Minibinder substitutions against pseudoazurin

The target was pseudoazurin from Vibrio, possibly a single domain of it: MKKYLLLVSLLLQSTSLIAQEHKIKMLDFGKDGGMVFEPGFIAAEPGDKITFIPTTSGHFVRSSLVPNGATEWLSTMDEEYSITVEKEGVYVYYCPPHLSMAMLGVIQVGKASGKIQVTEKMKSFNRRQIMNKQRIWSYLEQVEWTEK

The starting minibinder was: DKIERIKKYIDFLLFDMFKKIEKYFIKNGEEEKLEKFKERIGAFWYRFFFLMRNKASEKVLIAFLRKLQAFRRRLMKFLSQ

In silico complex, binder last:
């Protein structure tokens, strides 16, 4: 009986290594207002798949910030677009025709560091937004940083 | 269908005006002079969101579009100096 408890514990630990798929809708209107990726913030692990769903037309995905060594993202208009995230850190992405309306999102993959550097880069990015200027900050507040 | 085309055109005009303000700023650097136009574009966008959320009629959207086009003409005249 004690050996079976050990085997179950090992099996439960191994399930944390199974890659997951995260679906993000591209919407004209969502819970966070107009022109949104929904959910706007997600936490993922290395090896997870991110799939952008063109639920309404007129949207595509471009990365604004990726961790060092990660591949930058660019989809085509109305494409159901999938990527596998391998590098740990903070990813920020947006819909290019709707940048001024803060159609953007944040993904944390595993551990996130470099809060000061990320924040400074996003201040420059935020100047290109006319409305919903607090949206990027409300998503970045959900990141769990490993450094102070 | 006609309502959807009107909405997409309004969306394009708002995007185009923002793009042109950025281009003007890069060339001239006059952020302070542009702030009133940026505030107005923001106001148009919030009003457009309100109209879309409340499923505004074709007639209401056309009236909004005419106001937006009038503002756009003033902006384009300013930017052409």
């Amino acid at each position: 009986m004690k050996k079976y408890l050990l085997l179950v514990s090992l099996l439960l630990q191994s399930t944390s290594l199974i890659a997951q798929e995260h679906k993000i809708k591209m919407l004209d209107f969502g819970k966070d207002g107009g022109m949104v990726f929904e959910p706007g913030f997600i936490a993922a692990e290395p090896g997870d798949k991110i799939t952008f769903i063109p639920t309404t037309s007129g949207h595509f995905v471009r990365s604004s910030l990726v961790p060092n060594g990660a591949t930058e993202w660019l989809s085509t208009m109305d494409e159901e677009y999938s990527i596998t995230v391998e590098k740990e850190g903070v990813y920020v992405y947006y819909c290019p025709p709707h940048l001024s309306m803060a159609m953007l999102g944040v993904i944390q993959v595993g551990k996130a560091s470099g809060k000061i550097q990320v924040t400074e880069k996003m201040k420059s990015f935020n100047r290109r937004q006319i409305m919903n200027k607090q949206r990027i900050w409300s998503y970045l507040e959900q990141v769990e940083w490993t450094e102070k | 269908d006609k309502i959807e085309r009107i909405k997409k055109y309004i969306d394009f005009l708002l995007f185009d005006m923002f793009k042109k303000i950025e281009k003007y700023f890069i060339k001239n650097g006059e952020e302070e002079k542009l702030e009133k136009f940026k505030e107005r574009i923001g106001a148009f966008w919030y009003r457009f969101f309100f109209l879309m959320r409340n499923k505004a009629s074709e007639k209401v959207l056309i009236a909004f579009l005419r106001k937006l086009q009038a503002f756009r003409r003033r902006l384009m005249k300013f930017l052409s100096q």

All structures and binding effects here are model predictions, so experiments might show otherwise.

The first mutant combined E to D at position 4, I to L at position 26 and F to M at position 49, and was predicted to bind far more strongly than the starting design. On binder helix 1, E4 had sat near the like-charged target D28, whereas the shorter D4 hydrogen-bonded to target S57. Binder K7 gained a salt bridge to target D28 and replaced binder K8 in bonding to the S57 backbone, while K8 gained a salt bridge to target D78. On helix 2, M49 kept the phenylalanine's contacts with target F29 and M35 and traded G34 for M101. Position 26 made no lasting contact either way. Better charge pairing and a more adaptable hydrophobic side chain may both have helped, but no substitution was tested alone. All three were carried forward as the baseline, the best design so far.

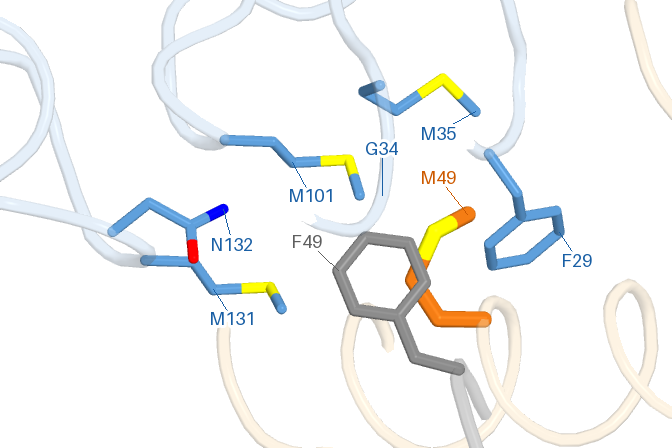
F to M at position 49 near target F29, G34, M35 and M101, with the old side chain in gray, the new one in orange and target residues in blue. The close-ups each come from a single predicted structure, whose polar contacts are dashed; some don't hold up in repeat predictions, and the text doesn't count them.

As for M to W at position 49, modelled binding was much looser than the baseline's. The tryptophan lay against target G34 and M101 but gave up F29 and M35, and binder M52 lost F29 too. The rigid indole was probably too bulky to settle where the flexible methionine had. M49 stayed.

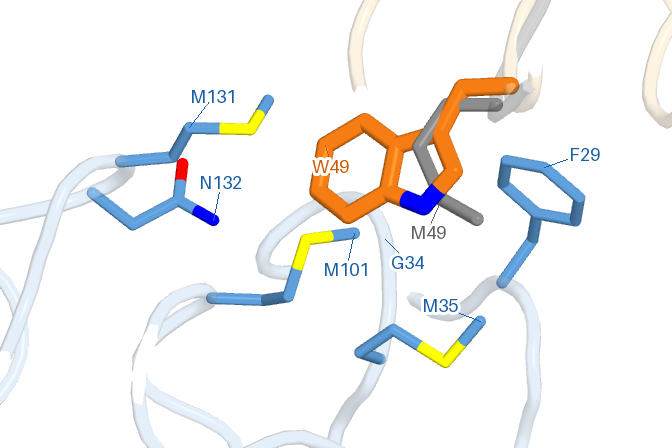
M to W at position 49, with target F29, G34, M35 and M101.

In the predictions, F to L at position 18 appeared to compromise binding. From helix 1, F18 had spanned target S100, R128 and I130, while leucine reached only I130. An aromatic ring can lie along an arginine side chain as well as against aliphatic groups, and the smaller leucine presumably could not cover that surface. The baseline was unchanged.

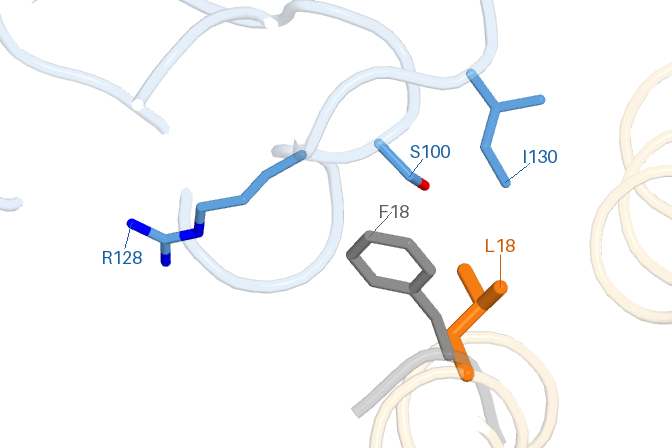
F to L at position 18, with target S100, R128 and I130.

With D to P at position 4, the binder was computed to hold the target less firmly. The hydrogen bond to target S57 became a glancing touch, and farther along the helix, binder F18 lost contact with target S100. Proline has no side-chain hydrogen-bonding group and constrains the backbone, either of which could account for the decline. D4 was kept.

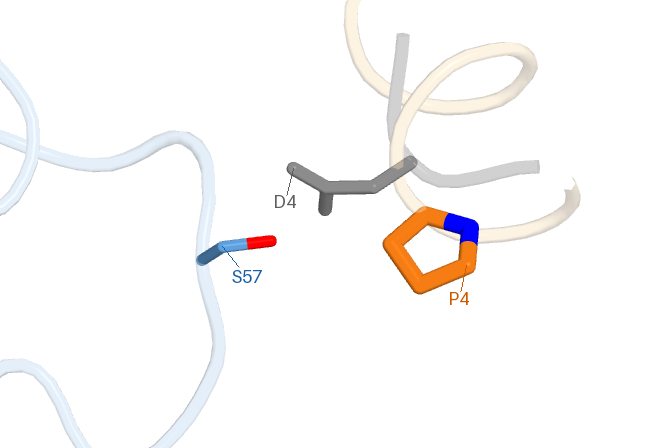
D to P at position 4, beside target S57.

The mutant with K to R at position 38 was expected to bind far more weakly. K38, on helix 2, had hydrogen-bonded to the backbone of target R127 and rested against I130. Arginine kept only the I130 contact, and although it no longer sat near the like-charged target K133, packing was lost elsewhere: binder F15, F18 and M49 came away from target P96, R128 and M101, respectively. The larger guanidinium group may have shifted the binder's seating despite carrying the same charge. The substitution was dropped.

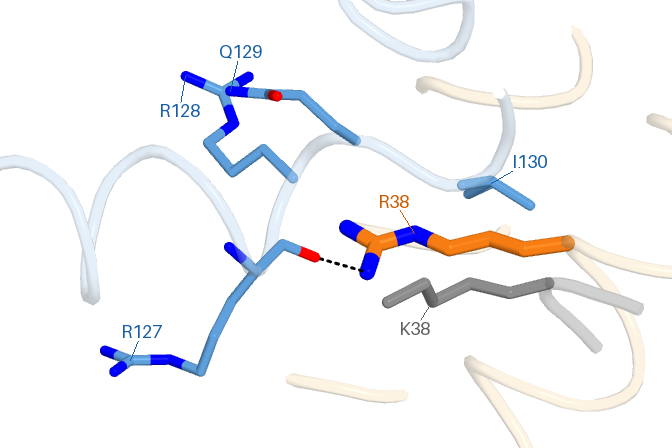
K to R at position 38, with target R127, R128, Q129 and I130.

For F to M at position 18, W to K at position 45 and M to L at position 52 together, the prediction was looser binding. Like the earlier leucine, M18 retained target I130 but lost S100 and R128. On helix 2, K45 preserved the tryptophan's hydrogen bond to target S100 and its contact with M101, but not those with H98 and M131. Binder L52 still met target F29. Reduced packing at positions 18 and 45 was a plausible cause, though their shares could not be separated. None was kept.

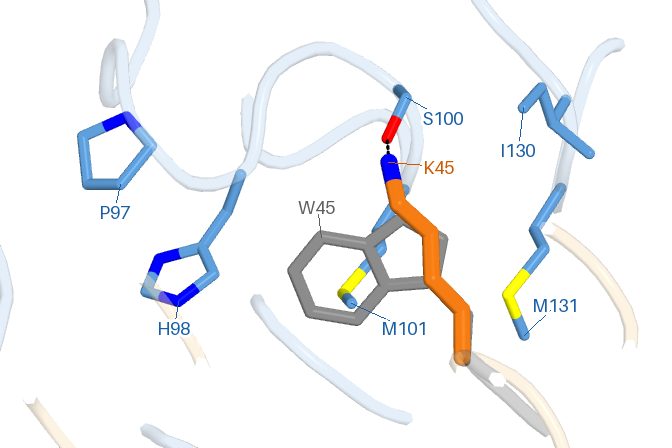
W to K at position 45, with target H98, S100, M101 and M131.

According to the calculations, combining F to L at position 18, G to H at position 42 and R to K at position 53 appeared to compromise binding severely. The binder could not be placed reliably, so its new contacts were unknown. In the baseline, G42 on helix 2 had just grazed target I130, and binder R53 had leaned on target F29. L18 had already been unfavorable alone, and histidine may have added crowding where glycine left room. The baseline stood.

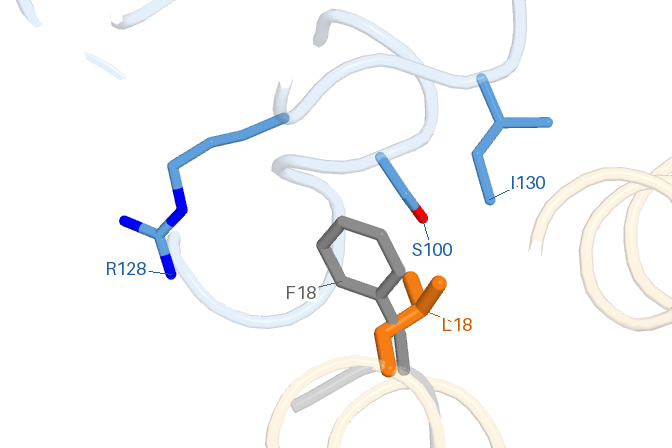
F to L at position 18, with the mutant laid onto the baseline's pose near target S100, R128 and I130.

With E to D at position 22, R to K at position 47 and S to P at position 80, the modelled binder held the target less firmly. On helix 1, D22 maintained the salt bridge to target R128, and positions 47 and 80 had no stable target contact before or after. The contacts did not explain the result, though a shorter acid or a proline in helix 3 might have carried a cost. All three were discarded.

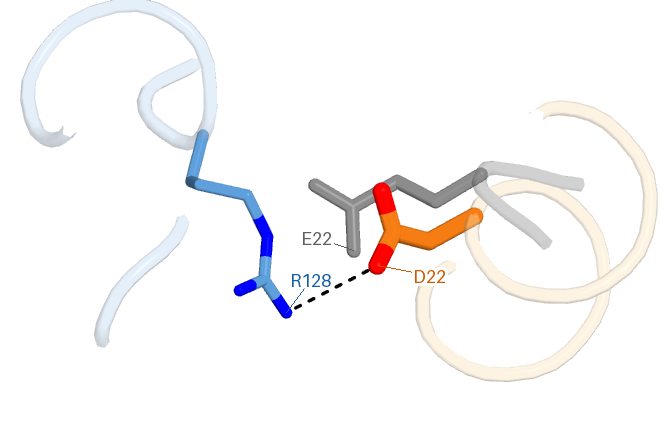
E to D at position 22, beside target R128.

The mutant carrying K to Y at position 8 was predicted to bind much more weakly. K8 had run along target S57, G58 and M77 and formed a salt bridge with D78, making use of both its hydrocarbon stem and its charged tip. Tyrosine gave no trustworthy binding arrangement, perhaps because a neutral ring could not serve both purposes. K8 remained.

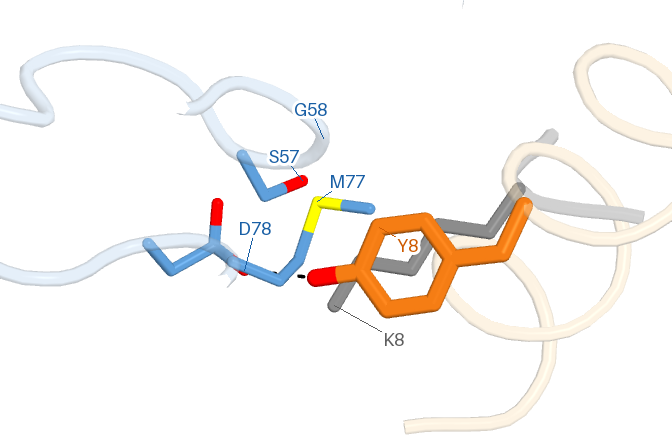
K to Y at position 8, with target S57, G58, M77 and D78.

In the case of K to F at position 8, E to R at position 22 and M to V at position 52, computed binding was far looser. The binder's placement was too uncertain to read contacts from. The substitutions removed the charge partners of target D78 and R128, put a positive residue where R128 might repel it, and shortened the side chain that had met target F29. Any of these could have contributed, and none was carried forward.

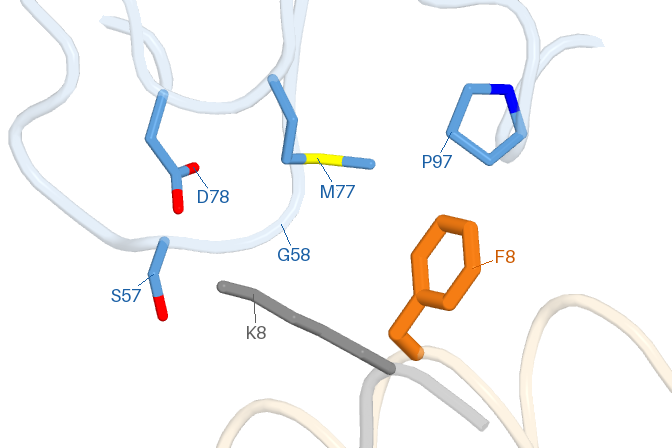
K to F at position 8, with target S57, G58, M77, D78 and P97.

In the modelling, K to R at position 7 appeared to weaken binding. Arginine made the same salt bridge with target D28 and the same hydrogen bond to the S57 backbone as lysine had, so the contacts offered no explanation. The baseline kept K7.

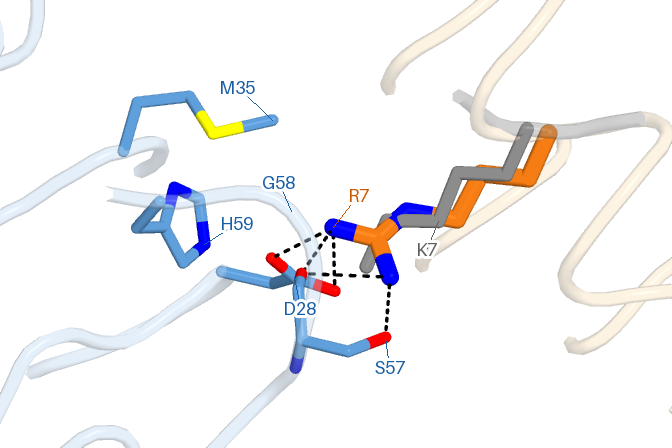
K to R at position 7, with target D28, S57 and H59.

With Y to R at position 46, the binder was predicted to hold the target more firmly. This helix 2 residue lay against target M131 both before and after, while neighboring binder W45 lost its own contact with M131. Arginine's long stem can pack against methionine much as a ring can, but the contacts did not reveal why it did better. This mutant became the baseline.

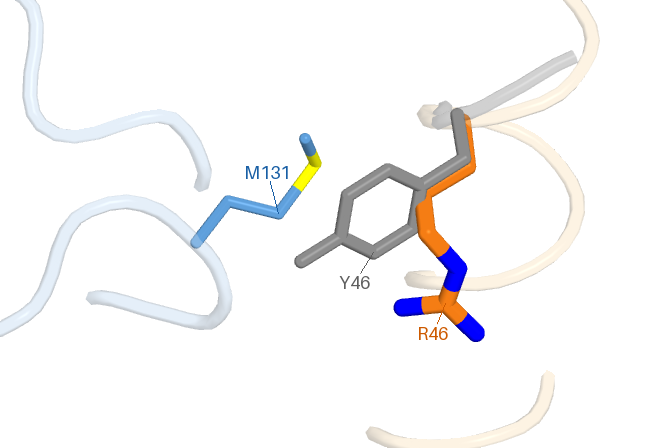
Y to R at position 46, beside target M131.

The mutant with K to M at position 8 was expected to bind far more weakly than the new baseline. Lysine had contacted target G58 and M77 and paired with D78, whereas methionine only brushed these residues and S57. Methionine resembles lysine in shape but lacks its charge, so this result, alongside the aromatic replacements, suggested that the salt bridge anchored the side chain. K8 was retained.

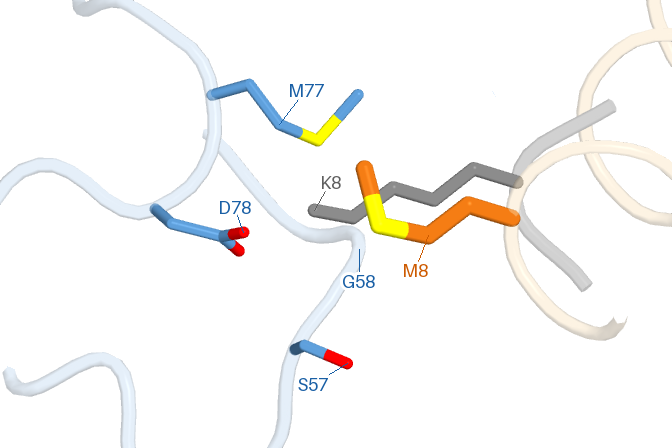
K to M at position 8, with target S57, G58, M77 and D78.

As for M to F at position 76, predicted binding was about the same as the baseline's. Neither side chain at this helix 3 site made a persistent target contact, which fitted the neutral result. The substitution was not adopted.

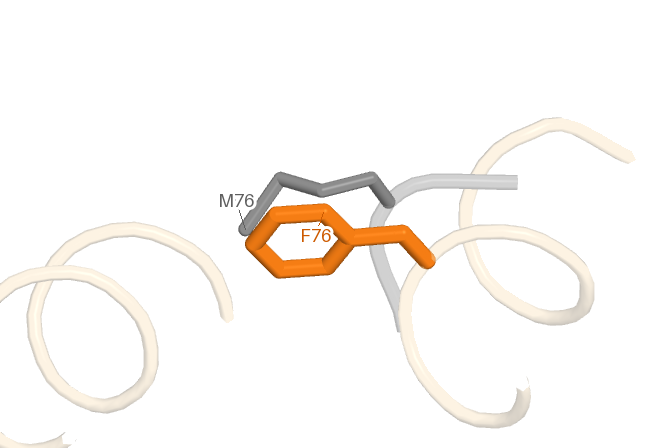
M to F at position 76, with no target residue close enough to be drawn.

By the calculations, K to E at position 7 appeared to compromise binding greatly. No dependable docked arrangement emerged. K7 had paired with target D28 and donated a hydrogen bond to the S57 backbone. Glutamate could do neither and would probably be repelled by D28. The baseline was left as it was.

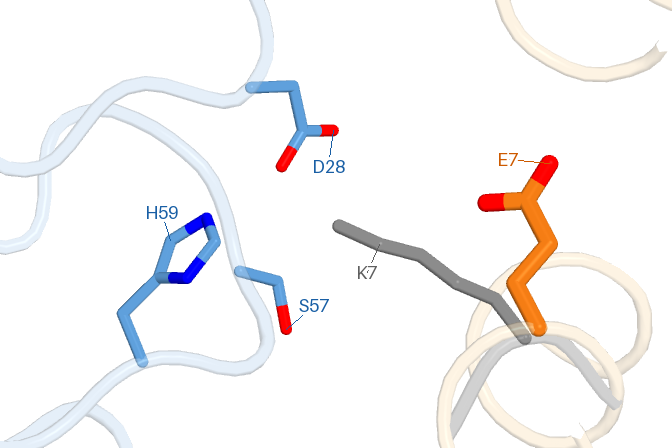
K to E at position 7, with the mutant laid onto the baseline's pose near target D28, S57 and H59.

With W to L at position 45, the binder held the target more firmly in the predictions. In the baseline, tryptophan had contacted target H98 and M101. Leucine gave up H98, kept M101 and gained I130 and M131. A compact aliphatic side chain seemed to suit this methionine and isoleucine surface, which lysine had not covered in the earlier triple mutant. L45 was carried forward.

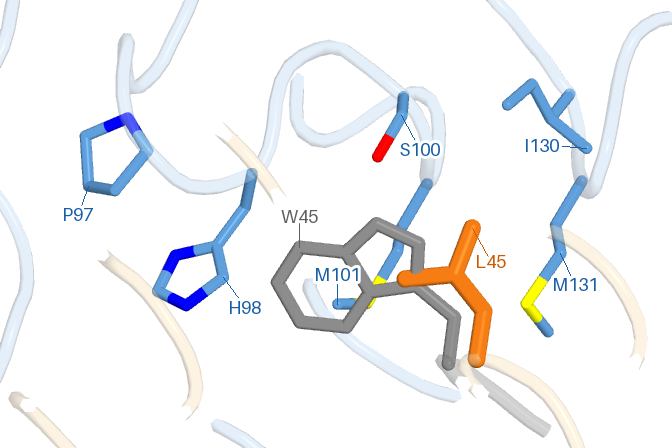
W to L at position 45, with target H98, M101, I130 and M131.

That mutant was the best design overall, with a confidently modelled interface and far stronger predicted binding than the start. It carried E to D at position 4, I to L at position 26, W to L at position 45, Y to R at position 46 and F to M at position 49.

Its sequence was: DKIDRIKKYIDFLLFDMFKKIEKYFLKNGEEEKLEKFKERIGAFLRRFMFLMRNKASEKVLIAFLRKLQAFRRRLMKFLSQ

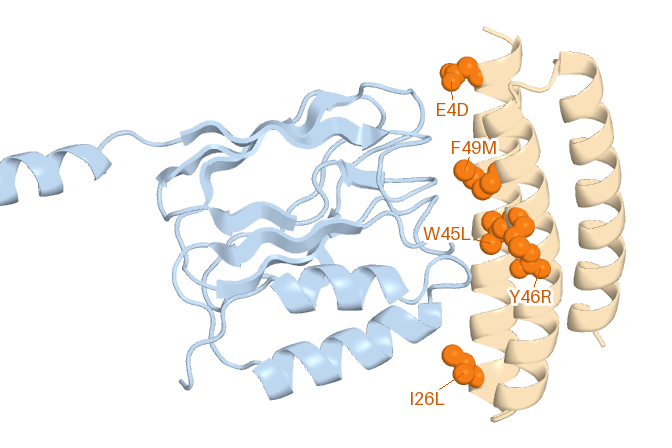
The final complex, with the target in pale blue, the binder in pale orange and side chains that differ from the start as orange spheres.

Overall, the predictions favored a binder with closely matched polar residues early in helix 1: D4 for target S57, K7 for target D28 and the S57 backbone, and K8 for target D78. Farther along, they favored an aromatic F18 across target S100, R128 and I130. Binder D11 hydrogen-bonded to target H98, binder F15 covered target P96 and P97, and binder E22 paired with target R128, though D11 and F15 were never varied and E22 never alone.

On helix 2, the predictions favored K38 at the backbone of target R127, R46 beside target M131, and moderately sized hydrophobic side chains at positions 45 and 49. L45 met target M101, I130 and M131, while M49 ended up against target F29, G34, M35, M101 and M131. Binder I41 added packing against target I130, as did binder M52 and R53 against target F29. The predictions argued against reversing the charge at position 7, removing it at position 8, shrinking F18, or placing proline at position 4 or tryptophan at positions 45 and 49. Even arginine was a poorer choice than lysine at positions 7 and 38, so preserving charge alone was not enough.